Biochemist: A glutamate juts from a helix of our target, a DUF721 domain-containing protein, and the starting nanobody's CDR2 loop gathers around it.

The target is: MGKGNEYTLKEAIEAMLHAYKLDGKLSEVKLIGTWEKVMGPAIQKYTRKIFIRNRVLYVELASAVLREELSYGKSKIVQSLNEECGGQIIDDIVLT

The nanobody is: EVQLVESGGGLVQAGGSLRLSCVASGIDISNNWIAWYRQPPGNERDWVATILRKKPIFADSVKGRFTVSRDNAKNTLYLQMNSLEPEDTATYYCWDIFRRIWGQGTLVTVSS

Predicted starting complex, target first:
């Protein structure tokens, strides 16, 4: 039997923080999962790596031409991904 | 309502040429990213070409044989297919990237 009221309150706070952090991670996974849906299978085929860090989506593309062309539509890409996910998950996209 | 309608498909002999059209309504095609895909009989859709802002990009299998162009006055995107091979037989679709809308498709059959 642990320390009653102290551990119970700490455990409740940690559970709330974990649930908040998990919900954020699930939103990020959902957004990454919509990349092909929004951009299409061709662009997905050229996507080597995709991840989110600090509300920025990082996308490594295997085509320099595609990277350049997508750079002209970065704001539309961010908007479309967030809209598909029903929230403001990312603020920017970096194409590498 | 946004629609894409492909046309210009048909039967052509190997080595021949065909021009497909994708007519857009409800959107201004000059401001949208459009791709051409094709679905060979019994197979999945394969990417053919994407028309972005500056330059089109092509799948390796069609590079050098296919070209794309735009007629903004007619709100129409074209796919010019030259030196056609039987392996190019497929239903061809245009697809709006940001609206995620497919056209109905147009069948191209290349006979040997």
């Amino acid at each position: 039997m642990g320390k009653g009221n102290e551990y119970t309150l700490k455990e409740a706070i940690e559970a709330m923080l974990h649930a908040y952090k998990l919900d954020g991670k699930l939103s990020e996974v959902k957004l990454i999962g919509t990349w092909e849906k929004v951009m299409g299978p061709a662009i997905q085929k050229y996507t080597r790596k995709i991840f989110i860090r600090n509300r920025v989506l990082y996308v490594e593309l295997a085509s320099a031409v595609l990277r350049e062309e997508l750079s002209y539509g970065k704001s539309k890409i961010v908007q479309s991904l967030n809209e598909e996910c029903g929230g403001q998950i990312i603020d920017d996209i970096v194409l590498t | 309502e946004v629609q894409l309608v492909e046309s210009g498909g048909g039967l052509v002999q190997a080595g021949g040429s065909l021009r497909l059209s994708c007519v857009a309504s409800g959107i201004d095609i000059s401001n949208n990213w459009i791709a051409w895909y094709r679905q060979p009989p019994g197979n999945e859709r394969d990417w053919v070409a994407t028309i972005l802002r500056k330059k089109p990009i092509f799948a390796d299998s069609v590079k050098g044989r296919f070209t794309v162009s735009r007629d903004n006055a007619k709100n129409t995107l074209y796919l010019q297919m030259n030196s056609l091979e039987p392996e190019d037989t497929a239903t061809y679709y245009c697809w709006d990237i940001f609206r995620r809308i497919w056209g109905q498709g147009t069948l191209v059959t290349v006979s040997s």

Structural biologist: That is Glu69, numbering each chain sequentially rather than by an antibody scheme. All the structures and outcomes here are computed, not measured, so real binding may differ.

Biochemist: In the nanobody, do lysine 54 to threonine and lysine 55 to leucine bring stronger binding?

Structural biologist: Yes, far stronger predicted binding, making this mutant the incumbent, the design we build on. Thr54 gives up a salt bridge to target Glu68 but adds a hydrogen bond to Glu69. Leu55 settles against the target's Val65, Leu66 and Glu69, where its nonpolar side chain probably suits the two aliphatic neighbors.

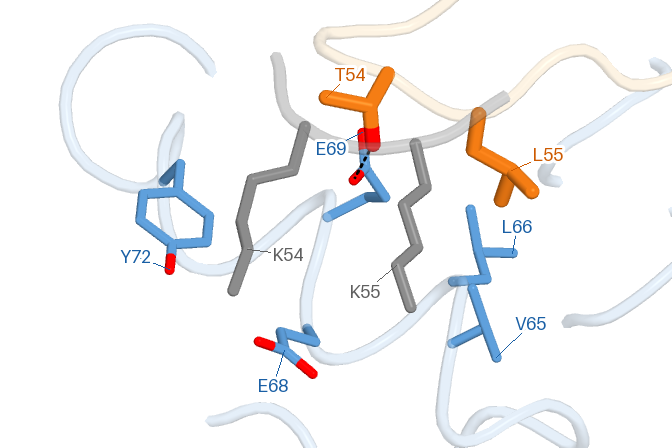
Lysine 54 to threonine and lysine 55 to leucine, old side chains gray and new orange, with target Val65, Leu66, Glu68, Glu69 and Tyr72 blue. Dashes in these pictures mark polar contacts in a single prediction; the discussion ignores those that don't recur across predictions.

Biochemist: Would threonine 50 to valine with threonine 54 to tyrosine help or hurt?

Structural biologist: Hurt, the model says. In CDR2, Val50 only grazes target Ala42, while Tyr54 keeps the backbone bond to target Glu69 but loses threonine's additional hydrogen bond. Either loss could matter.

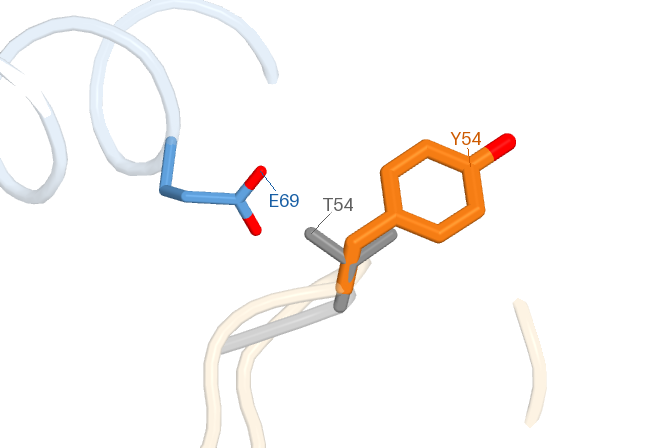
Threonine 54 to tyrosine beside target Glu69.

Biochemist: Tell me whether threonine 50 to leucine, leucine 52 to threonine, leucine 55 to valine and arginine 100 to asparagine improve or spoil binding.

Structural biologist: They spoil predicted binding badly. The old residues meet target Ala42, Val65, Leu66, Glu69 and Glu84, but the mutant cannot be placed reliably, so its contacts are unknown.

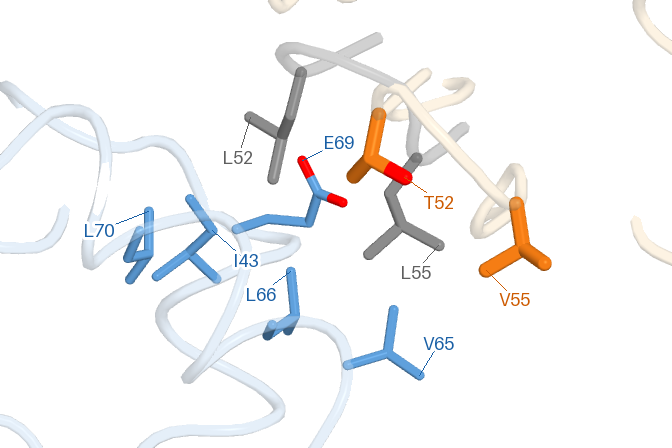
Leucine 52 to threonine and leucine 55 to valine near target Val65, Leu66 and Glu69.

Biochemist: Do isoleucine 57 to phenylalanine and phenylalanine 98 to tyrosine beat the incumbent?

Structural biologist: No, modelled binding weakens. Phe57 reaches beyond target Ala42 to Tyr46 and Leu66, but Tyr98 in CDR3 loses target Ile77. The salt bridge from nanobody Asp60 to target Lys45 also goes.

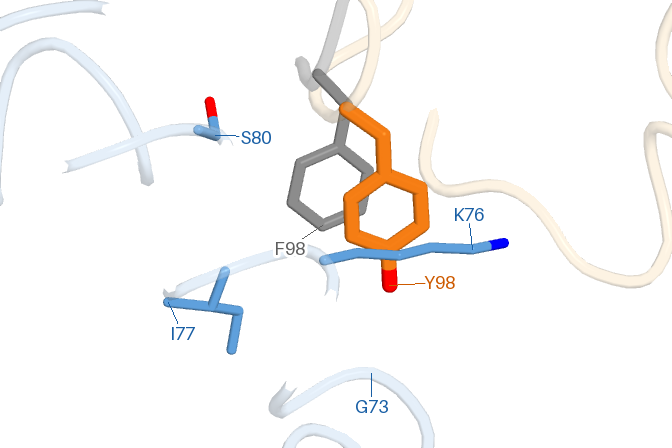
Phenylalanine 98 to tyrosine near target Lys76 and Ile77.

Biochemist: Would arginine 53 to lysine with leucine 55 to aspartate help or hurt?

Structural biologist: Hurt greatly, by prediction. No trustworthy pose emerges. Arg53 ordinarily pairs with target Glu69 and leans on Tyr72, and replacing Leu55 with an acid plausibly disagrees with a greasy patch beside that glutamate.

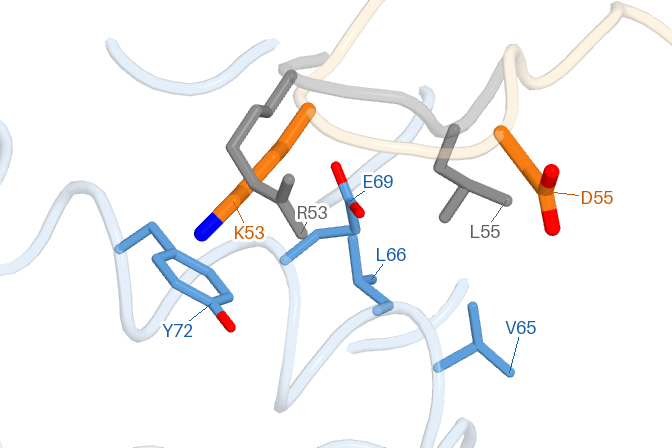
Arginine 53 to lysine and leucine 55 to aspartate, overlaid on the incumbent's pose, near target Val65, Leu66, Glu69 and Tyr72.

Biochemist: Do asparagine 32 to aspartate, leucine 52 to arginine, leucine 55 to alanine and phenylalanine 98 to leucine improve or spoil things?

Structural biologist: They are expected to spoil binding severely. Side chains covering target Val65, Leu66 and Ile77 shrink, but with the pose uncertain, the cause stays open.

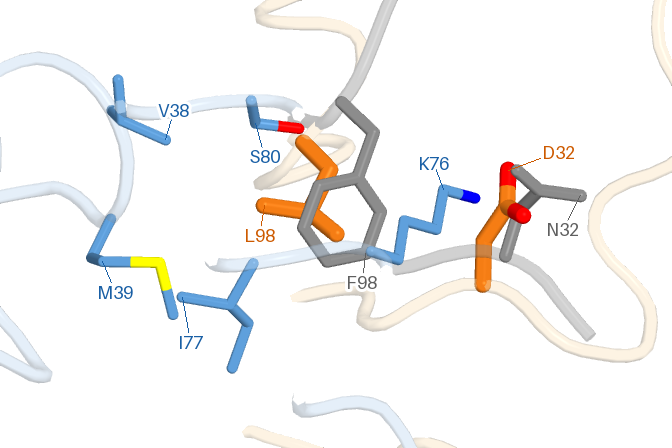
Phenylalanine 98 to leucine and asparagine 32 to aspartate near target Lys76, Ile77 and Ser80.

Biochemist: Does leucine 52 to glutamine alone strengthen binding?

Structural biologist: No, predicted binding drops sharply. Leu52 rests against target Glu69, whereas glutamine merely brushes Ile43, Leu66 and Glu69. A polar amide probably fits these largely nonpolar surroundings poorly.

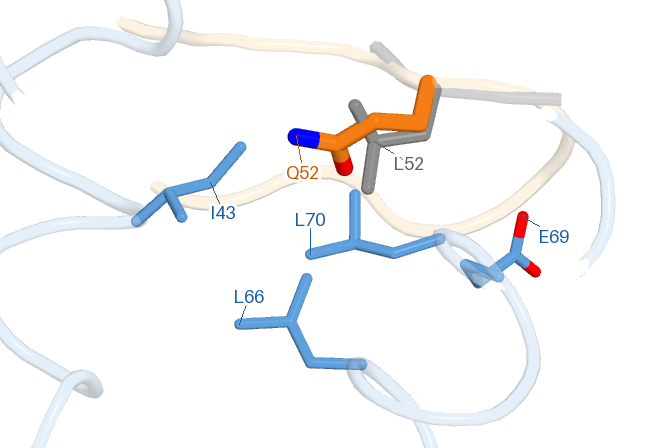
Leucine 52 to glutamine among target Ile43, Leu66, Glu69 and Leu70.

Biochemist: Would threonine 54 to arginine with phenylalanine 98 to aspartate help or hurt?

Structural biologist: Hurt a lot, in the model, although Arg54 forms salt bridges with target Glu68 and Glu69. Asp98 keeps target Lys76 but loses Ile77, so lost hydrophobic contact may outweigh the new charge pairing.

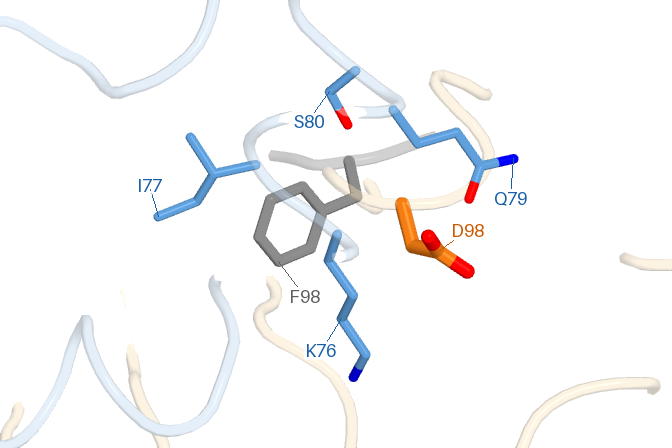
Phenylalanine 98 to aspartate near target Lys76, Ile77 and Ser80.

Biochemist: Tell me whether proline 56 to isoleucine improves or spoils binding.

Structural biologist: It improves predicted binding and joins the incumbent. Neither residue holds a stable target contact, so any effect seems indirect, perhaps from freeing the CDR2 backbone. Nanobody Trp33 now touches target Glu69, and nanobody Ile97 and Arg100 hydrogen-bond to target Ser80, though Phe98 leaves target Ile77.

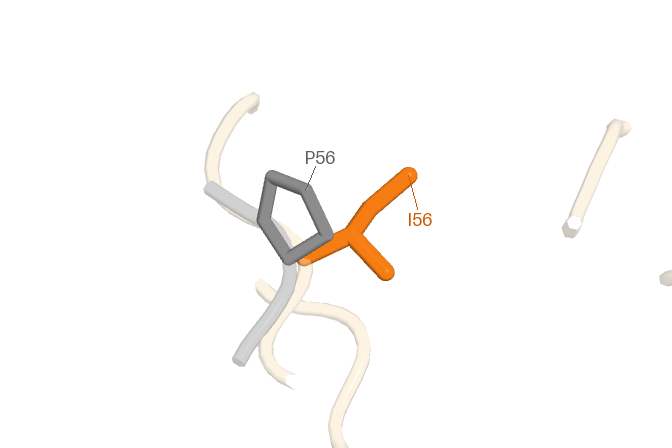
Proline 56 to isoleucine, with no target residue near enough to draw.

Biochemist: Do arginine 53 to glutamate, threonine 54 to arginine, leucine 55 to glycine and isoleucine 97 to leucine bring stronger binding?

Structural biologist: No, computed binding is much weaker. Glu53 cannot keep the salt bridge to target Glu69 and may repel it, while Gly55 has no side chain to cover target Val65 and Leu66.

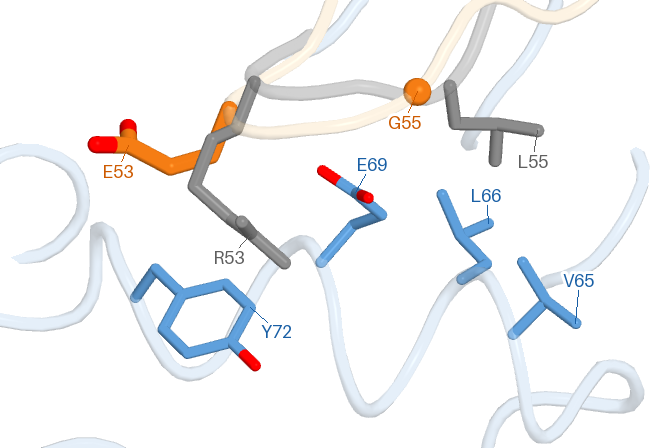
Arginine 53 to glutamate and leucine 55 to glycine near target Val65, Leu66, Glu69 and Tyr72.

Biochemist: Would arginine 53 to glycine with phenylalanine 98 to tyrosine help or hurt?

Structural biologist: They are predicted to hurt badly. Tyr98 preserves phenylalanine's contacts, but Gly53 loses the bonds to target Glu69 and the contact with Tyr72. Nanobody Thr54 and Leu55 also lose their backbone bonds to that glutamate, suggesting a loosened loop.

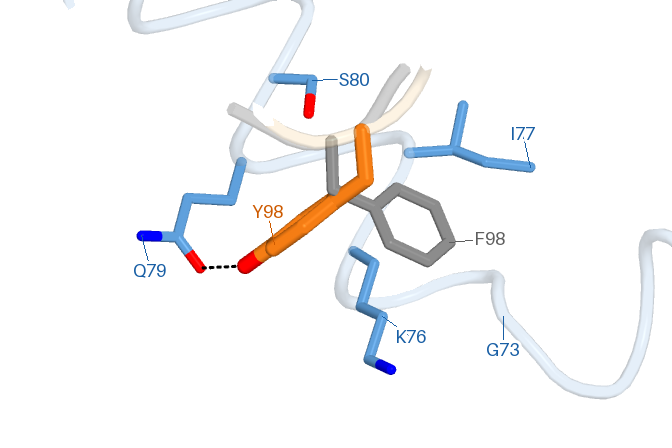
Phenylalanine 98 to tyrosine beside target Lys76 and Ser80.

Biochemist: Does isoleucine 97 to valine tend to improve or spoil binding?

Structural biologist: Here it spoils modelled binding. Ile97 lies against target Val38 and bonds through its backbone to Ser80. The shorter valine only skims target Val38 and Met39, and that bond disappears.

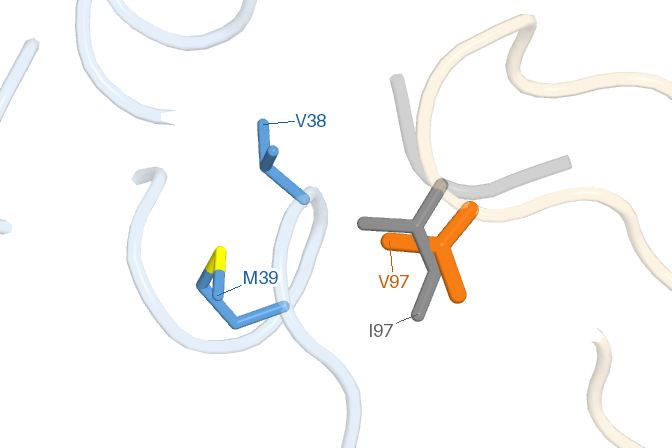
Isoleucine 97 to valine beside target Val38 and Met39.

Biochemist: Does changing tryptophan 33, leucine 52 and arginine 53 to glutamine, plus arginine 100 to serine, beat the incumbent?

Structural biologist: No, expected binding falls steeply, and the nanobody shifts. Gln33 in CDR1 loses tryptophan's broad contact with target Glu69, Leu70, Gly73 and Ile77. The arginines' salt bridges to target Glu69, Glu83 and Glu84 vanish too.

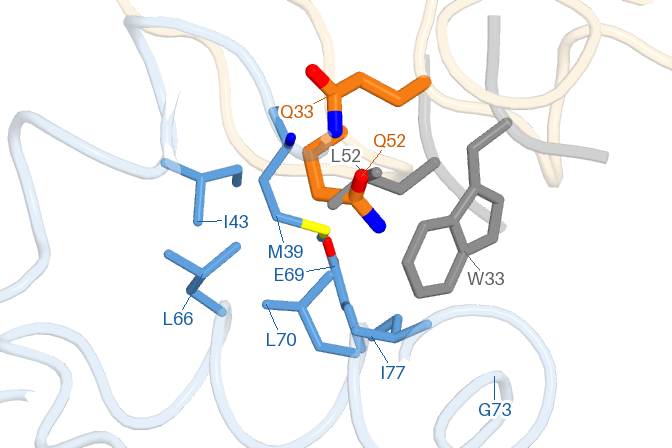
Tryptophan 33 and leucine 52 to glutamine near target Met39, Glu69 and Leu70.

Biochemist: Would threonine 50 to arginine with isoleucine 57 to proline help or hurt?

Structural biologist: Hurt severely, the prediction says. Both old residues sit by target Ala42. Arginine might crowd that spot and proline distort the backbone, but there is no dependable pose to check.

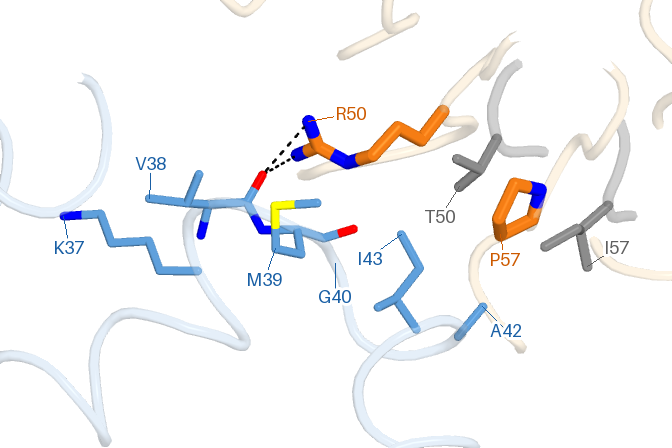
Threonine 50 to arginine and isoleucine 57 to proline near target Met39, Ala42 and Ile43.

Biochemist: Tell me whether leucine 52 to isoleucine improves or spoils binding.

Structural biologist: It spoils computed binding. Ile52 adds contact with target Ile43 and Leu70, yet nanobody Arg53 and Leu55 lose their backbone bonds to target Glu69. Branching nearer the backbone may displace the loop.

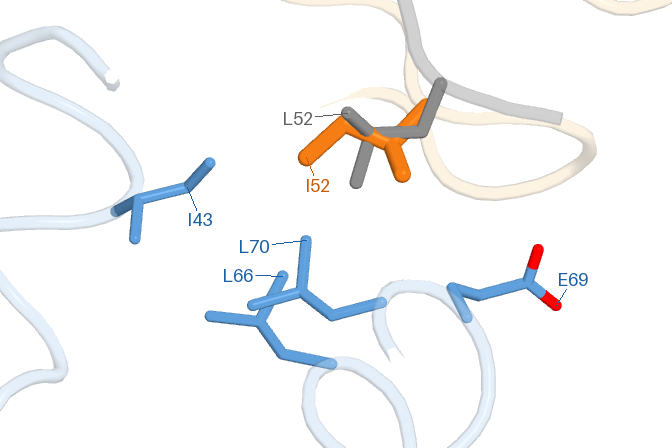
Leucine 52 to isoleucine among target Ile43, Leu66, Glu69 and Leu70.

Biochemist: Do asparagine 31 to aspartate, tryptophan 33 to phenylalanine, phenylalanine 98 to tryptophan and arginine 100 to histidine strengthen binding?

Structural biologist: No, predicted binding is far weaker. Trp98 gains target Met39 and Ile77, but Phe33 retains only target Leu70. His100, shorter and mostly neutral, loses arginine's hold on target Ser80, Glu83 and Glu84.

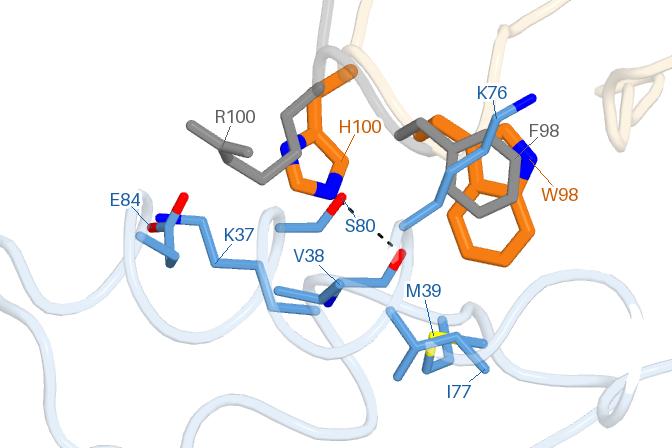
Arginine 100 to histidine and phenylalanine 98 to tryptophan near target Val38, Ile77, Ser80 and Glu84.

Biochemist: Would tryptophan 33 to isoleucine, isoleucine 57 to phenylalanine, isoleucine 97 to valine and phenylalanine 98 to tyrosine help or hurt?

Structural biologist: Help, by prediction, giving a new incumbent. Ile33 hardly reaches the target, but Phe57 adds target Tyr46, Val97 adds target Met39, and Tyr98 adds target Ile77. Those three substitutions appear in earlier losing mutants. Removing the bulky tryptophan may let them settle, though no mutant isolates that.

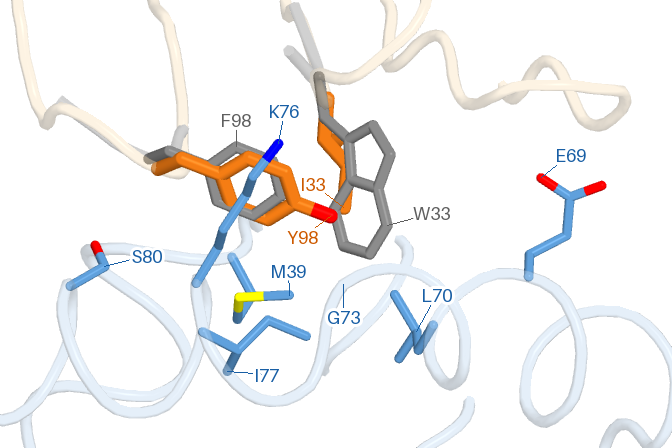
Phenylalanine 98 to tyrosine and tryptophan 33 to isoleucine near target Met39, Leu70, Lys76 and Ile77.

Biochemist: Does tyrosine 98 to glutamate improve or spoil binding?

Structural biologist: It greatly spoils modelled binding. Glu98 still touches target Lys76, without forming a salt bridge, and loses Ile77 and the backbone bond to Ser80. This stretch of helix apparently prefers a ring to an acid.

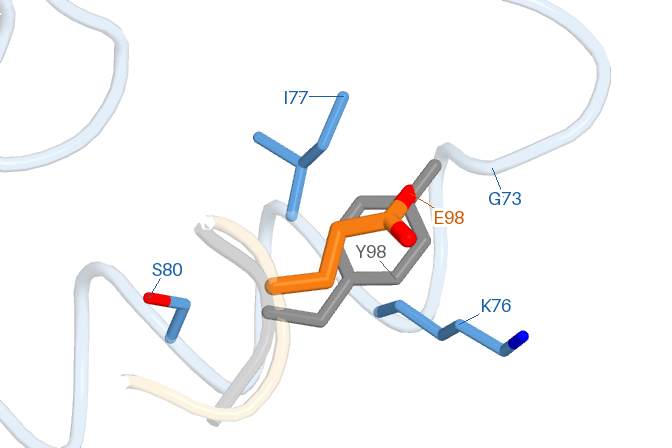
Tyrosine 98 to glutamate near target Lys76, Ile77 and Ser80.

Biochemist: Which design comes out best?

Structural biologist: The one carrying Ile33, Thr54, Leu55, Ile56, Phe57, Val97 and Tyr98, predicted to bind far better than the start: EVQLVESGGGLVQAGGSLRLSCVASGIDISNNIIAWYRQPPGNERDWVATILRTLIFFADSVKGRFTVSRDNAKNTLYLQMNSLEPEDTATYYCWDVYRRIWGQGTLVTVSS

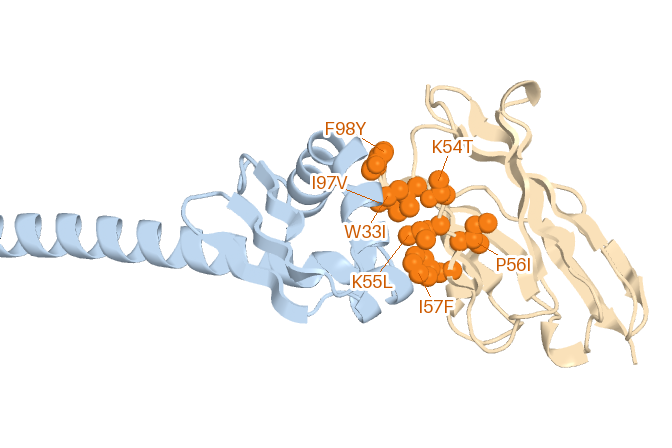
The final complex, target pale blue and nanobody pale orange, with side chains that differ from the start as orange spheres.

Biochemist: So what does this target want from a binder?

Structural biologist: The predictions favor a CDR2 whose backbone hydrogen-bonds to target Glu69, with Arg53 supplying positive charge, Thr54 a small polar group and Leu52 a snug nonpolar shape. They also favor hydrophobic Leu55 over target Val65 and Leu66, and isoleucine over proline at nanobody position 56.

In CDR3, they favor an aliphatic residue at 97 against target Val38 and Met39, an aromatic at 98 against target Lys76 and Ile77, and Arg100 pairing with target Glu83 and Glu84. The nanobody's Phe57, Val97 and Tyr98 come out ahead only in the mutant combining them with Ile33, so they are best kept as a set.

The clearest things to avoid are glutamine or isoleucine at nanobody position 52 and an acid at 98. Every mutant replacing Arg53, Leu55 or Arg100 is also predicted to bind much worse, though always alongside other substitutions.